Scientist: The target is a bacterial acyl carrier protein: MRSRAKVIGSLERVYREAFEKAAESGDQARMDRLDFGFQRDQVLLEALLDVRECLVGLRRDEAPDEPSLLDKAMAIRNLTRLRPR

The starting minibinder is: SKEKRRKIKALIAILLSLAGTKQKIGAAVNAGDLAGVFSLADDLEGYINTAKAVVGPKSKDAMMKKVVAALKRNHKRFVVFFEKEEARRKRRQ

Computed backbone of the complex, before any changes:
């Protein structure tokens, strides 16, 4: 699972590249649109990452201290079956 | 307990719906669909209020309280962001 910092950094990189190109052509309207889009995407991405963290914590609390060893083994087995080789 | 597990399942379902709604808001904003943005923002607030009701104001469950706190924080960020951008757009017109 990719870290919060890595995911956010990827978003920043995409917008920085587009912003630099708009700045090279002096396209102020595009720069303003990119700034808005970046801020919007940051808010949405932070919210999704917070949801992810909450889901992980709730899943941990849903499974008691003695989650079935069989359930864990079956989950691991199913993950390895996605790429059987 | 059965009641705790039921609340956890409800919160998980709400969180998944919230994630989907937030993605739709992004798409509506990109398309310039202001009516859609406002409608989806109302849906988001409704899901958050349902999550608050599921947990209840006097819950002692630390994880459930963290979930409500995170949702409140996310909602505030959205409201602040949209109000700020709405005001900015009006000044430019």
């Amino acid at each position: 699972m990719r870290s919060r910092a890595k995911v956010i950094g990827s978003l920043e990189r995409v917008y920085r590249e587009a912003f630099e190109k708009a700045a090279e052509s002096g396209d102020q309207a595009r720069m303003d649109r990119l700034d808005f889009g970046f801020q919007r995407d940051q808010v949405l991405l932070e919210a999704l990452l917070d949801v992810r963290e909450c889901l992980v914590g709730l899943r941990r609390d849903e499974a008691p201290d003695e989650p079935s060893l069989l359930d864990k083994a079956m989950a691991i087995r199913n993950l390895t079956r996605l790429r059987p080789r | 307990s059965k009641e705790k597990r039921r609340k956890i399942k409800a919160l998980i379902a709400i969180l998944l719906s919230l994630a989907g709604t937030k993605q739709k808001i992004g798409a509506a904003v990109n398309a310039g669909d202001l009516a859609g943005v406002f409608s989806l923002a109302d849906d988001l607030e409704g899901y958050i209020n349902t999550a608050k009701a599921v947990v209840g104001p006097k819950s002692k469950d630390a994880m459930m309280k963290k979930v409500v706190a995170a949702l409140k924080r996310n909602h505030k960020r959205f409201v602040v962001f949209f109000e700020k951008e709405e005001a900015r757009r009006k000044r430019r017109q």

Colleague: All structures and effects discussed here are computed predictions, plausible but unconfirmed by measurement.

Scientist: The binder's Asn30 hydrogen-bonds to the target's Arg40. Is the binder improved by N30E?

Colleague: It appears not; predicted binding worsens, and the mutant has no reliable placement on the target. Glutamate could in principle pair with arginine, so the cause is unclear.

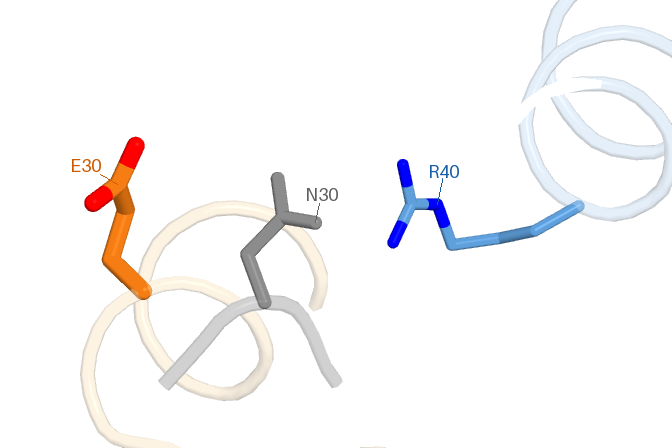
N30E overlaid on the earlier pose near target Arg40, with the old side chain gray, the new one orange and target residues blue. Dashes in these pictures mark polar contacts in a single prediction; the text follows the consensus of the predictions, so the two can differ.

Scientist: Binder Arg5 rests against target Glu62 and hydrogen-bonds to its backbone. Sort R5Y into one of three bins: stronger binder, weaker binder, or no change.

Colleague: Weaker binder, as predicted, with no dependable pose. Tyrosine may lack the reach and positive charge that suit this acidic spot.

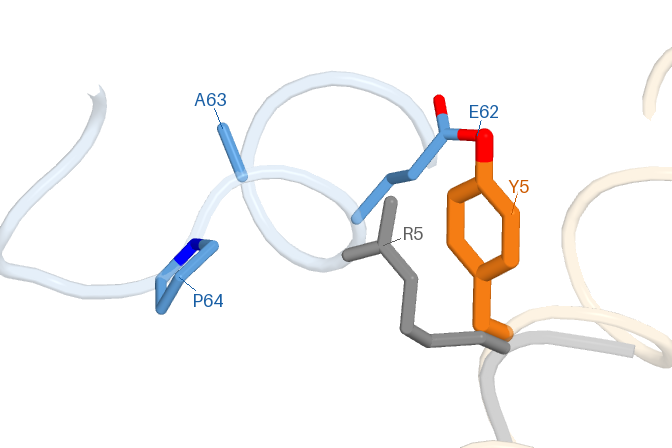
R5Y overlaid on the earlier pose, near target Glu62, Ala63 and Pro64.

Scientist: Binder Leu15 touches target Val51, Cys54 and Leu55, while binder Glu85 touches target Phe36. Before I order L15R with E85D, does the pair hurt binding?

Colleague: Yes, predicted binding suffers, and the placement is uncertain. Burying a charge in a hydrophobic patch is a plausible cause, but neither swap is tried alone.

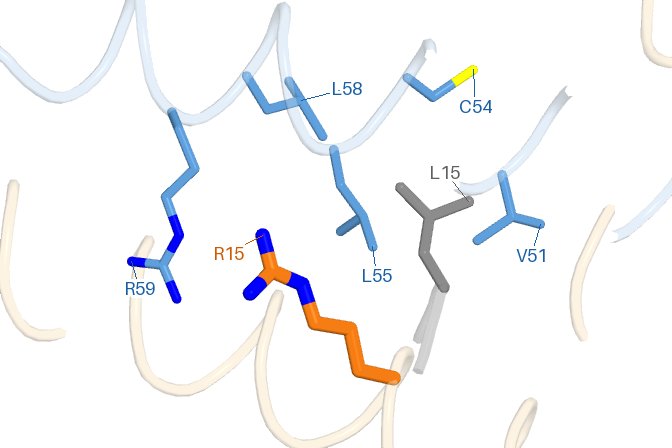
L15R overlaid on the earlier pose, near target Val51, Cys54 and Leu55.

Scientist: Leu11, in the binder's first helix, contacts target Leu58. Is L11F an improvement?

Colleague: It appears not; modelled binding weakens, and no clear pose emerges. The rigid ring may be too bulky where two leucines fit together.

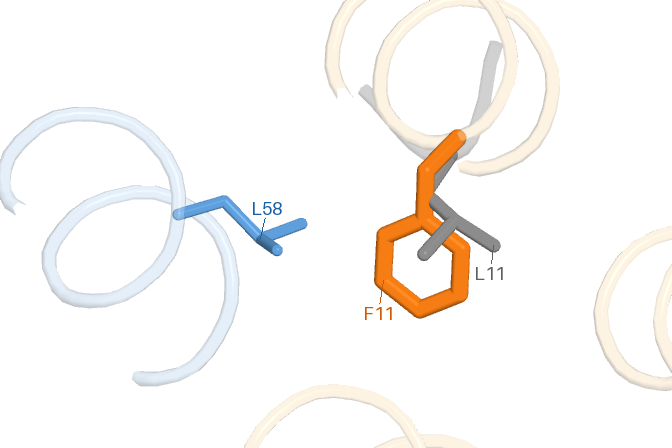
L11F overlaid on the earlier pose, beside target Leu58.

Scientist: Arg77, in the binder's third helix, forms a salt bridge with target Asp50. Is R77H stronger, weaker or unchanged?

Colleague: Weaker in the prediction, with its docking unresolved. Histidine is shorter and mostly uncharged, so it probably cannot keep the bridge.

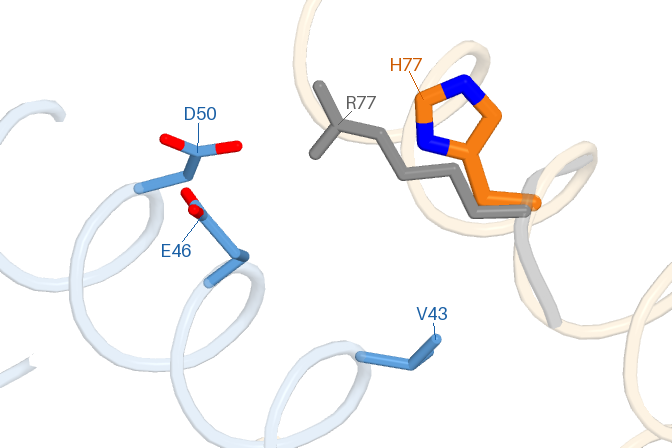
R77H overlaid on the earlier pose, near target Val43, Glu46 and Asp50.

Scientist: Binder Gly26 only grazes target Leu44. Before G26L goes on the order sheet, does it hurt?

Colleague: No, it's predicted to be essentially neutral. The new leucine settles against Leu44, but the added hydrophobic contact brings no evident gain, so glycine stays.

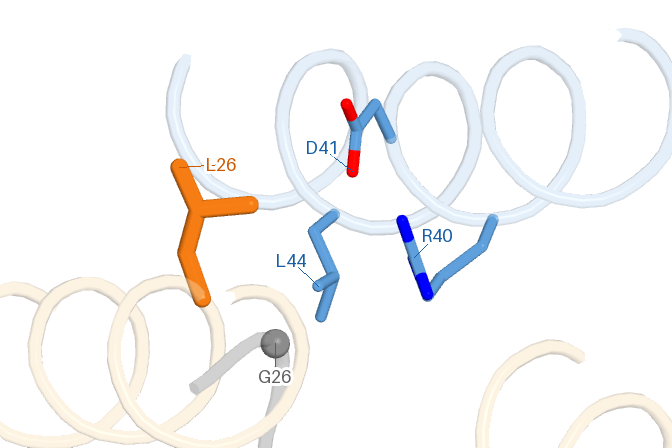
G26L with target Arg40, Asp41 and Leu44.

Scientist: Back to binder Arg5 and its bond to the backbone of target Glu62. Does R5M improve things?

Colleague: Apparently not; computed binding worsens, without a trustworthy pose. Methionine is long and flexible, so this and tyrosine together suggest that arginine's charged, hydrogen-bonding tip matters.

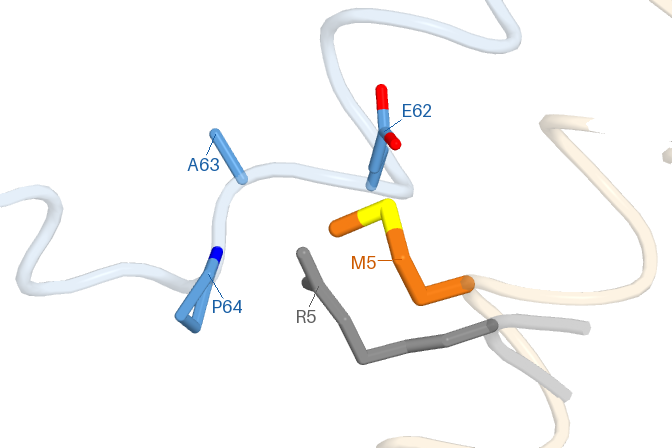
R5M overlaid on the earlier pose, near target Glu62, Ala63 and Pro64.

Scientist: R77F replaces the binder arginine paired with target Asp50. Which bin?

Colleague: Weaker predicted binder, with no settled placement. Like histidine, phenylalanine puts a ring where the aspartate probably prefers a positive charge.

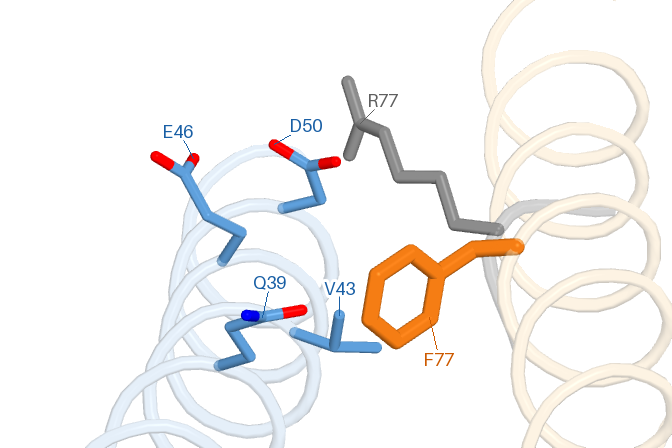
R77F overlaid on the earlier pose, near target Gln39, Val43, Glu46 and Asp50.

Scientist: Binder Lys22 lies against target Ala47, and binder Asn30 bonds to target Arg40. Would ordering K22L with N30E cost me binding?

Colleague: No, it's actually predicted to help, and this becomes the best design so far. Leu22 just brushes Ala47, Glu30 has no stable partner, and binder Arg5 loses its hydrogen bond, so the contacts explain little. Since N30E alone fares worse, K22L likely drives the gain, perhaps by removing a charge from a hydrophobic surface.

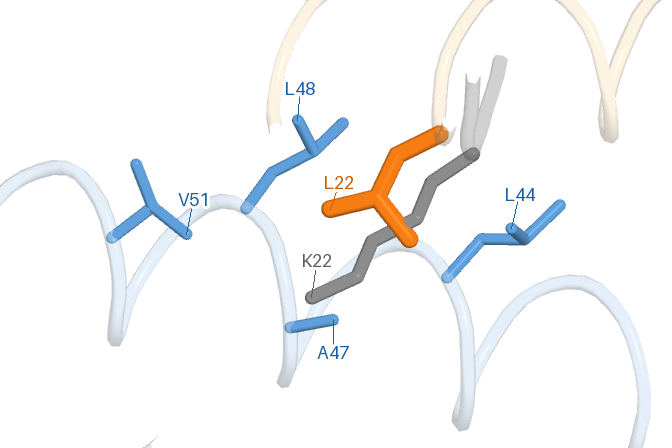
K22L with target Leu44, Ala47, Leu48 and Val51.

Scientist: In that design, binder Gln23 has no lasting target contact. Is the binder improved by Q23L?

Colleague: It appears not; predicted binding worsens. Leucine skims target Leu44 and the binder shifts. Its N-terminal end gains contacts, but its Ile12, Met63 and Val67 lose target Leu58, Gly57 and Cys54, respectively, which may be a poor trade.

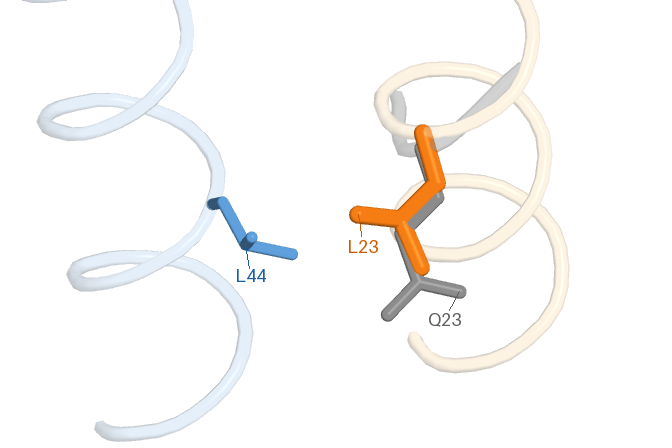
Q23L with target Leu44.

Scientist: Binder Val29 has no steady target partner in the best design so far. Sort V29S: stronger, weaker or no change?

Colleague: A far stronger binder, by prediction, so the swap is kept. Ser29 nestles against target Arg40, and binder Glu30 now touches target Arg85. A small polar side chain probably suits Arg40 better than branched, greasy valine.

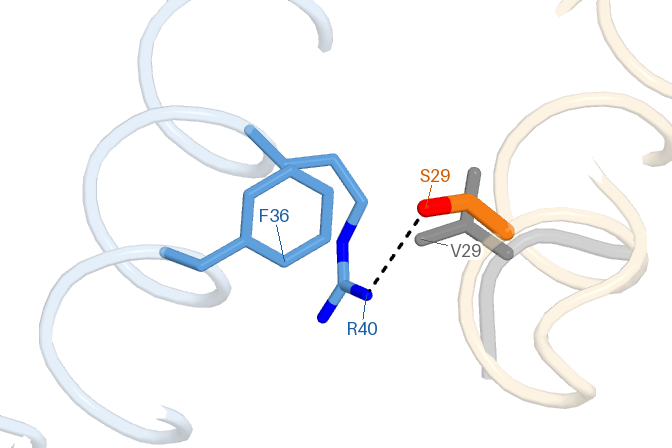
V29S with target Phe36 and Arg40.

Scientist: Binder Ile8 touches target Leu58, Asp61 and Glu62; binder Phe78 covers target Val43, Leu44 and Ala47. Before I order I8K with F78M, do they hurt?

Colleague: No, the modelled effect is about neutral, and neither is kept. Lys8 makes a salt bridge with target Asp61, Met78 retains only Val43, and binder Glu30 loses target Arg85. The new charge pair may offset lost packing.

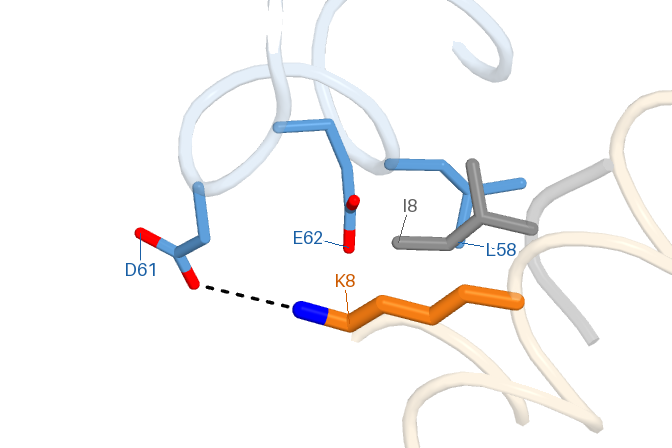
I8K with target Leu58, Asp61 and Glu62.

Scientist: Binder Gln23 now leans on target Leu79. Does Q23L help in this background?

Colleague: It appears not; predicted binding hardly changes. Leucine lightly touches target Leu48, and binder Glu30 again loses target Arg85. Gln23 stays, though the cost of replacing it seems to depend on the surrounding design.

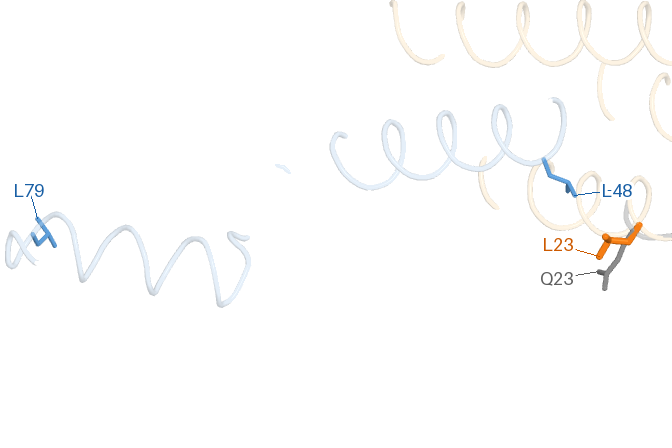
Q23L with target Leu48 and Leu79.

Scientist: Binder Leu16 sits against target Leu55. Which bin takes L16Y?

Colleague: No change in computed binding. Tyrosine keeps that contact and hydrogen-bonds to target Arg59, perhaps merely replacing bonds to water. Leucine stays.

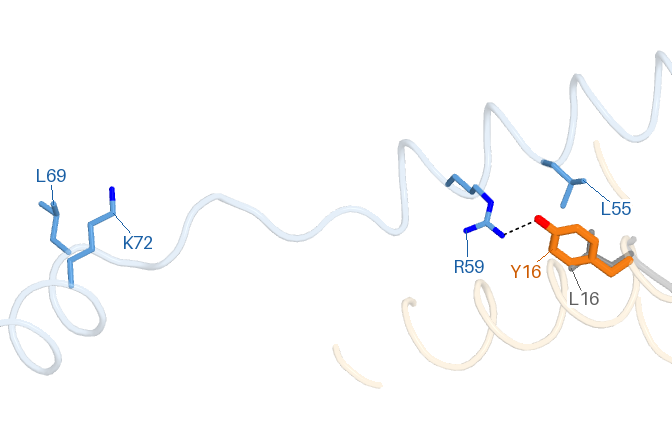
L16Y with target Leu55, Arg59, Leu69 and Lys72.

Scientist: Arg92, near the binder's C-terminus, currently has no persistent target contact. Would R92P hurt if I ordered it?

Colleague: No, it's expected to be neutral, and isn't carried forward. Proline makes no stable contact either, and a helix breaker is probably tolerable so near the end.

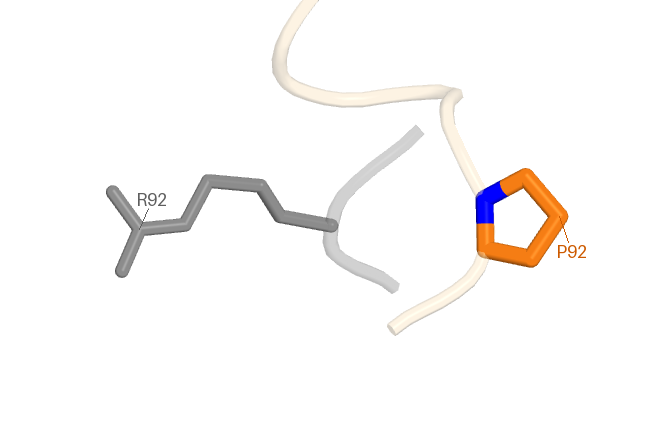
R92P, with no target residue close enough to draw.

Scientist: Binder Phe78 still spans target Val43, Leu44 and Ala47. Is the binder improved by F78I?

Colleague: It appears so; predicted binding strengthens, making this the best design so far. Ile78 keeps only Leu44, which binder Ile25 now also reaches. The smaller side chain may let both helices close around that leucine.

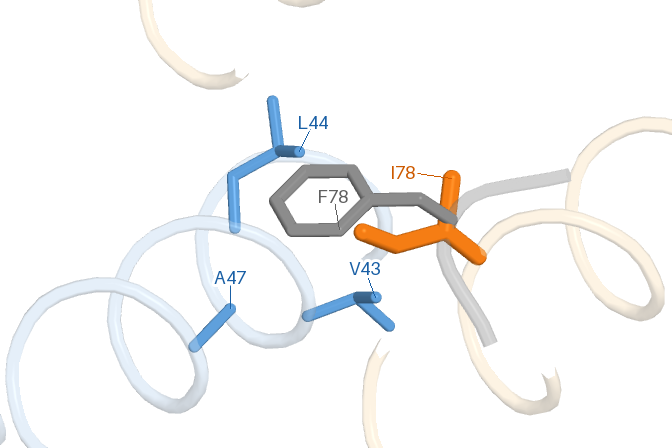
F78I with target Val43, Leu44 and Ala47.

Scientist: Binder Leu22 now contacts target Ala47 and Leu48. Is L22I stronger, weaker or the same?

Colleague: About the same in the prediction, so leucine stays. Isoleucine adds target Leu44, and the backbone of binder Gly26 hydrogen-bonds to target Arg85. Either aliphatic residue seems sufficient here.

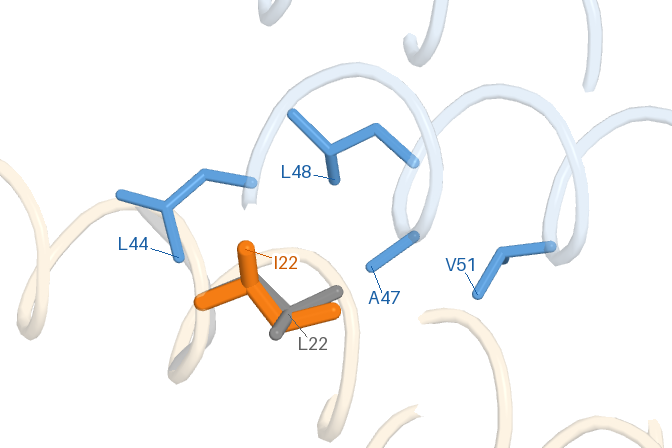
L22I with target Leu44, Ala47, Leu48 and Val51.

Scientist: Binder Ser29 now both touches and hydrogen-bonds to target Arg40. Before I order S29Y, does it hurt?

Colleague: Yes, predicted binding suffers. Tyrosine lies against target Phe36 and Arg40, and binder Arg77 gains a salt bridge to target Glu46, but serine's hydrogen bond disappears. As with valine, a larger side chain seems less suitable.

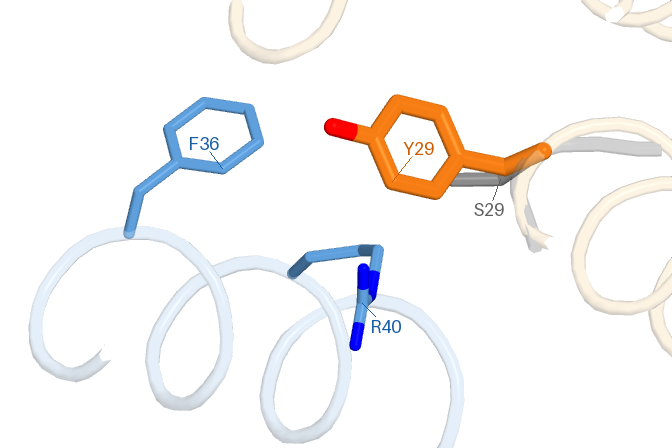
S29Y with target Phe36 and Arg40.

Scientist: Binder Leu16 now makes only glancing contact with target Leu55. Where does L16G fall?

Colleague: Under no change, as modelled, and it isn't kept. Glycine gives up the contact, which, together with the tyrosine mutant, suggests this position contributes little.

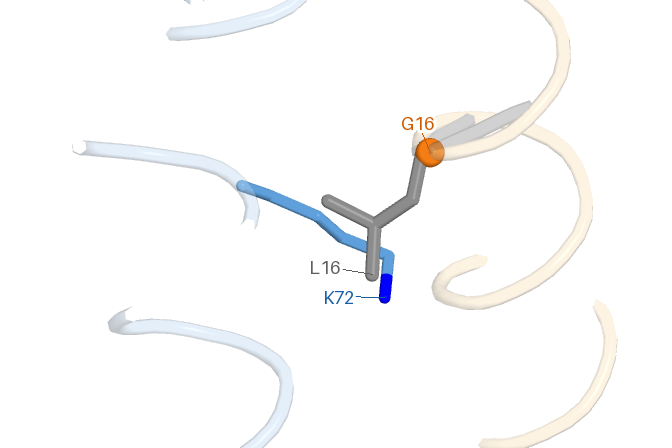
L16G with target Lys72.

Scientist: Which design is best overall?

Colleague: The one carrying K22L, V29S, N30E and F78I, predicted to bind far better than the start, with a confidently modelled interface: SKEKRRKIKALIAILLSLAGTLQKIGAASEAGDLAGVFSLADDLEGYINTAKAVVGPKSKDAMMKKVVAALKRNHKRIVVFFEKEEARRKRRQ

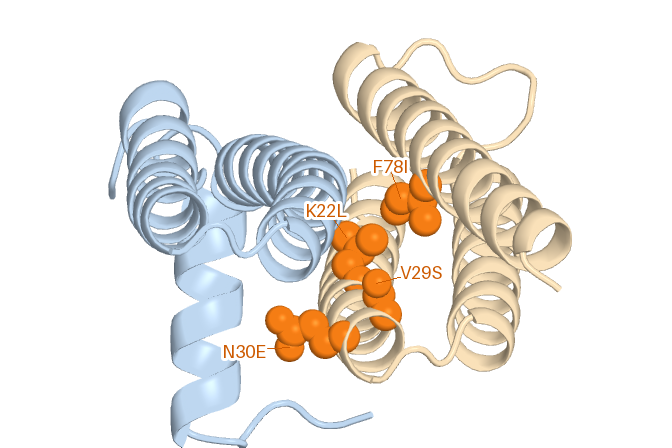
The final complex, with the target pale blue, the binder pale orange and side chains that differ from the start as orange spheres.

Scientist: What does this target want from a binder?

Colleague: The predictions favor aliphatic side chains along the target's helical stretch from Leu44 to Leu58. The binder supplies Ile8, Leu11, Ile12, Leu15, Leu22 and Ile25 from its first helix, and Met63, Val67 and Ile78 from its third. Its Phe81, never varied, covers target Phe36 and Val43.

They also favor polar partners around that strip. Binder Ser29 hydrogen-bonds to target Arg40, and binder Glu30 ends up salt-bridged there, although N30E alone is unfavorable. Binder Arg5 meets the backbone of target Glu62, while binder Arg73 and Asn74 engage target Asp50. Arginine is also preferred at binder position 77 in the starting design, though its bridge is absent from the final one.

Binder positions 16 and 92 look tolerant. The predictions argue against replacing the binder's Arg5, putting aromatic rings at 11, 29, 77 or 78, and probably placing positive charge at 15 or 22. They favor side chains that fit their surroundings over ones that simply add contacts.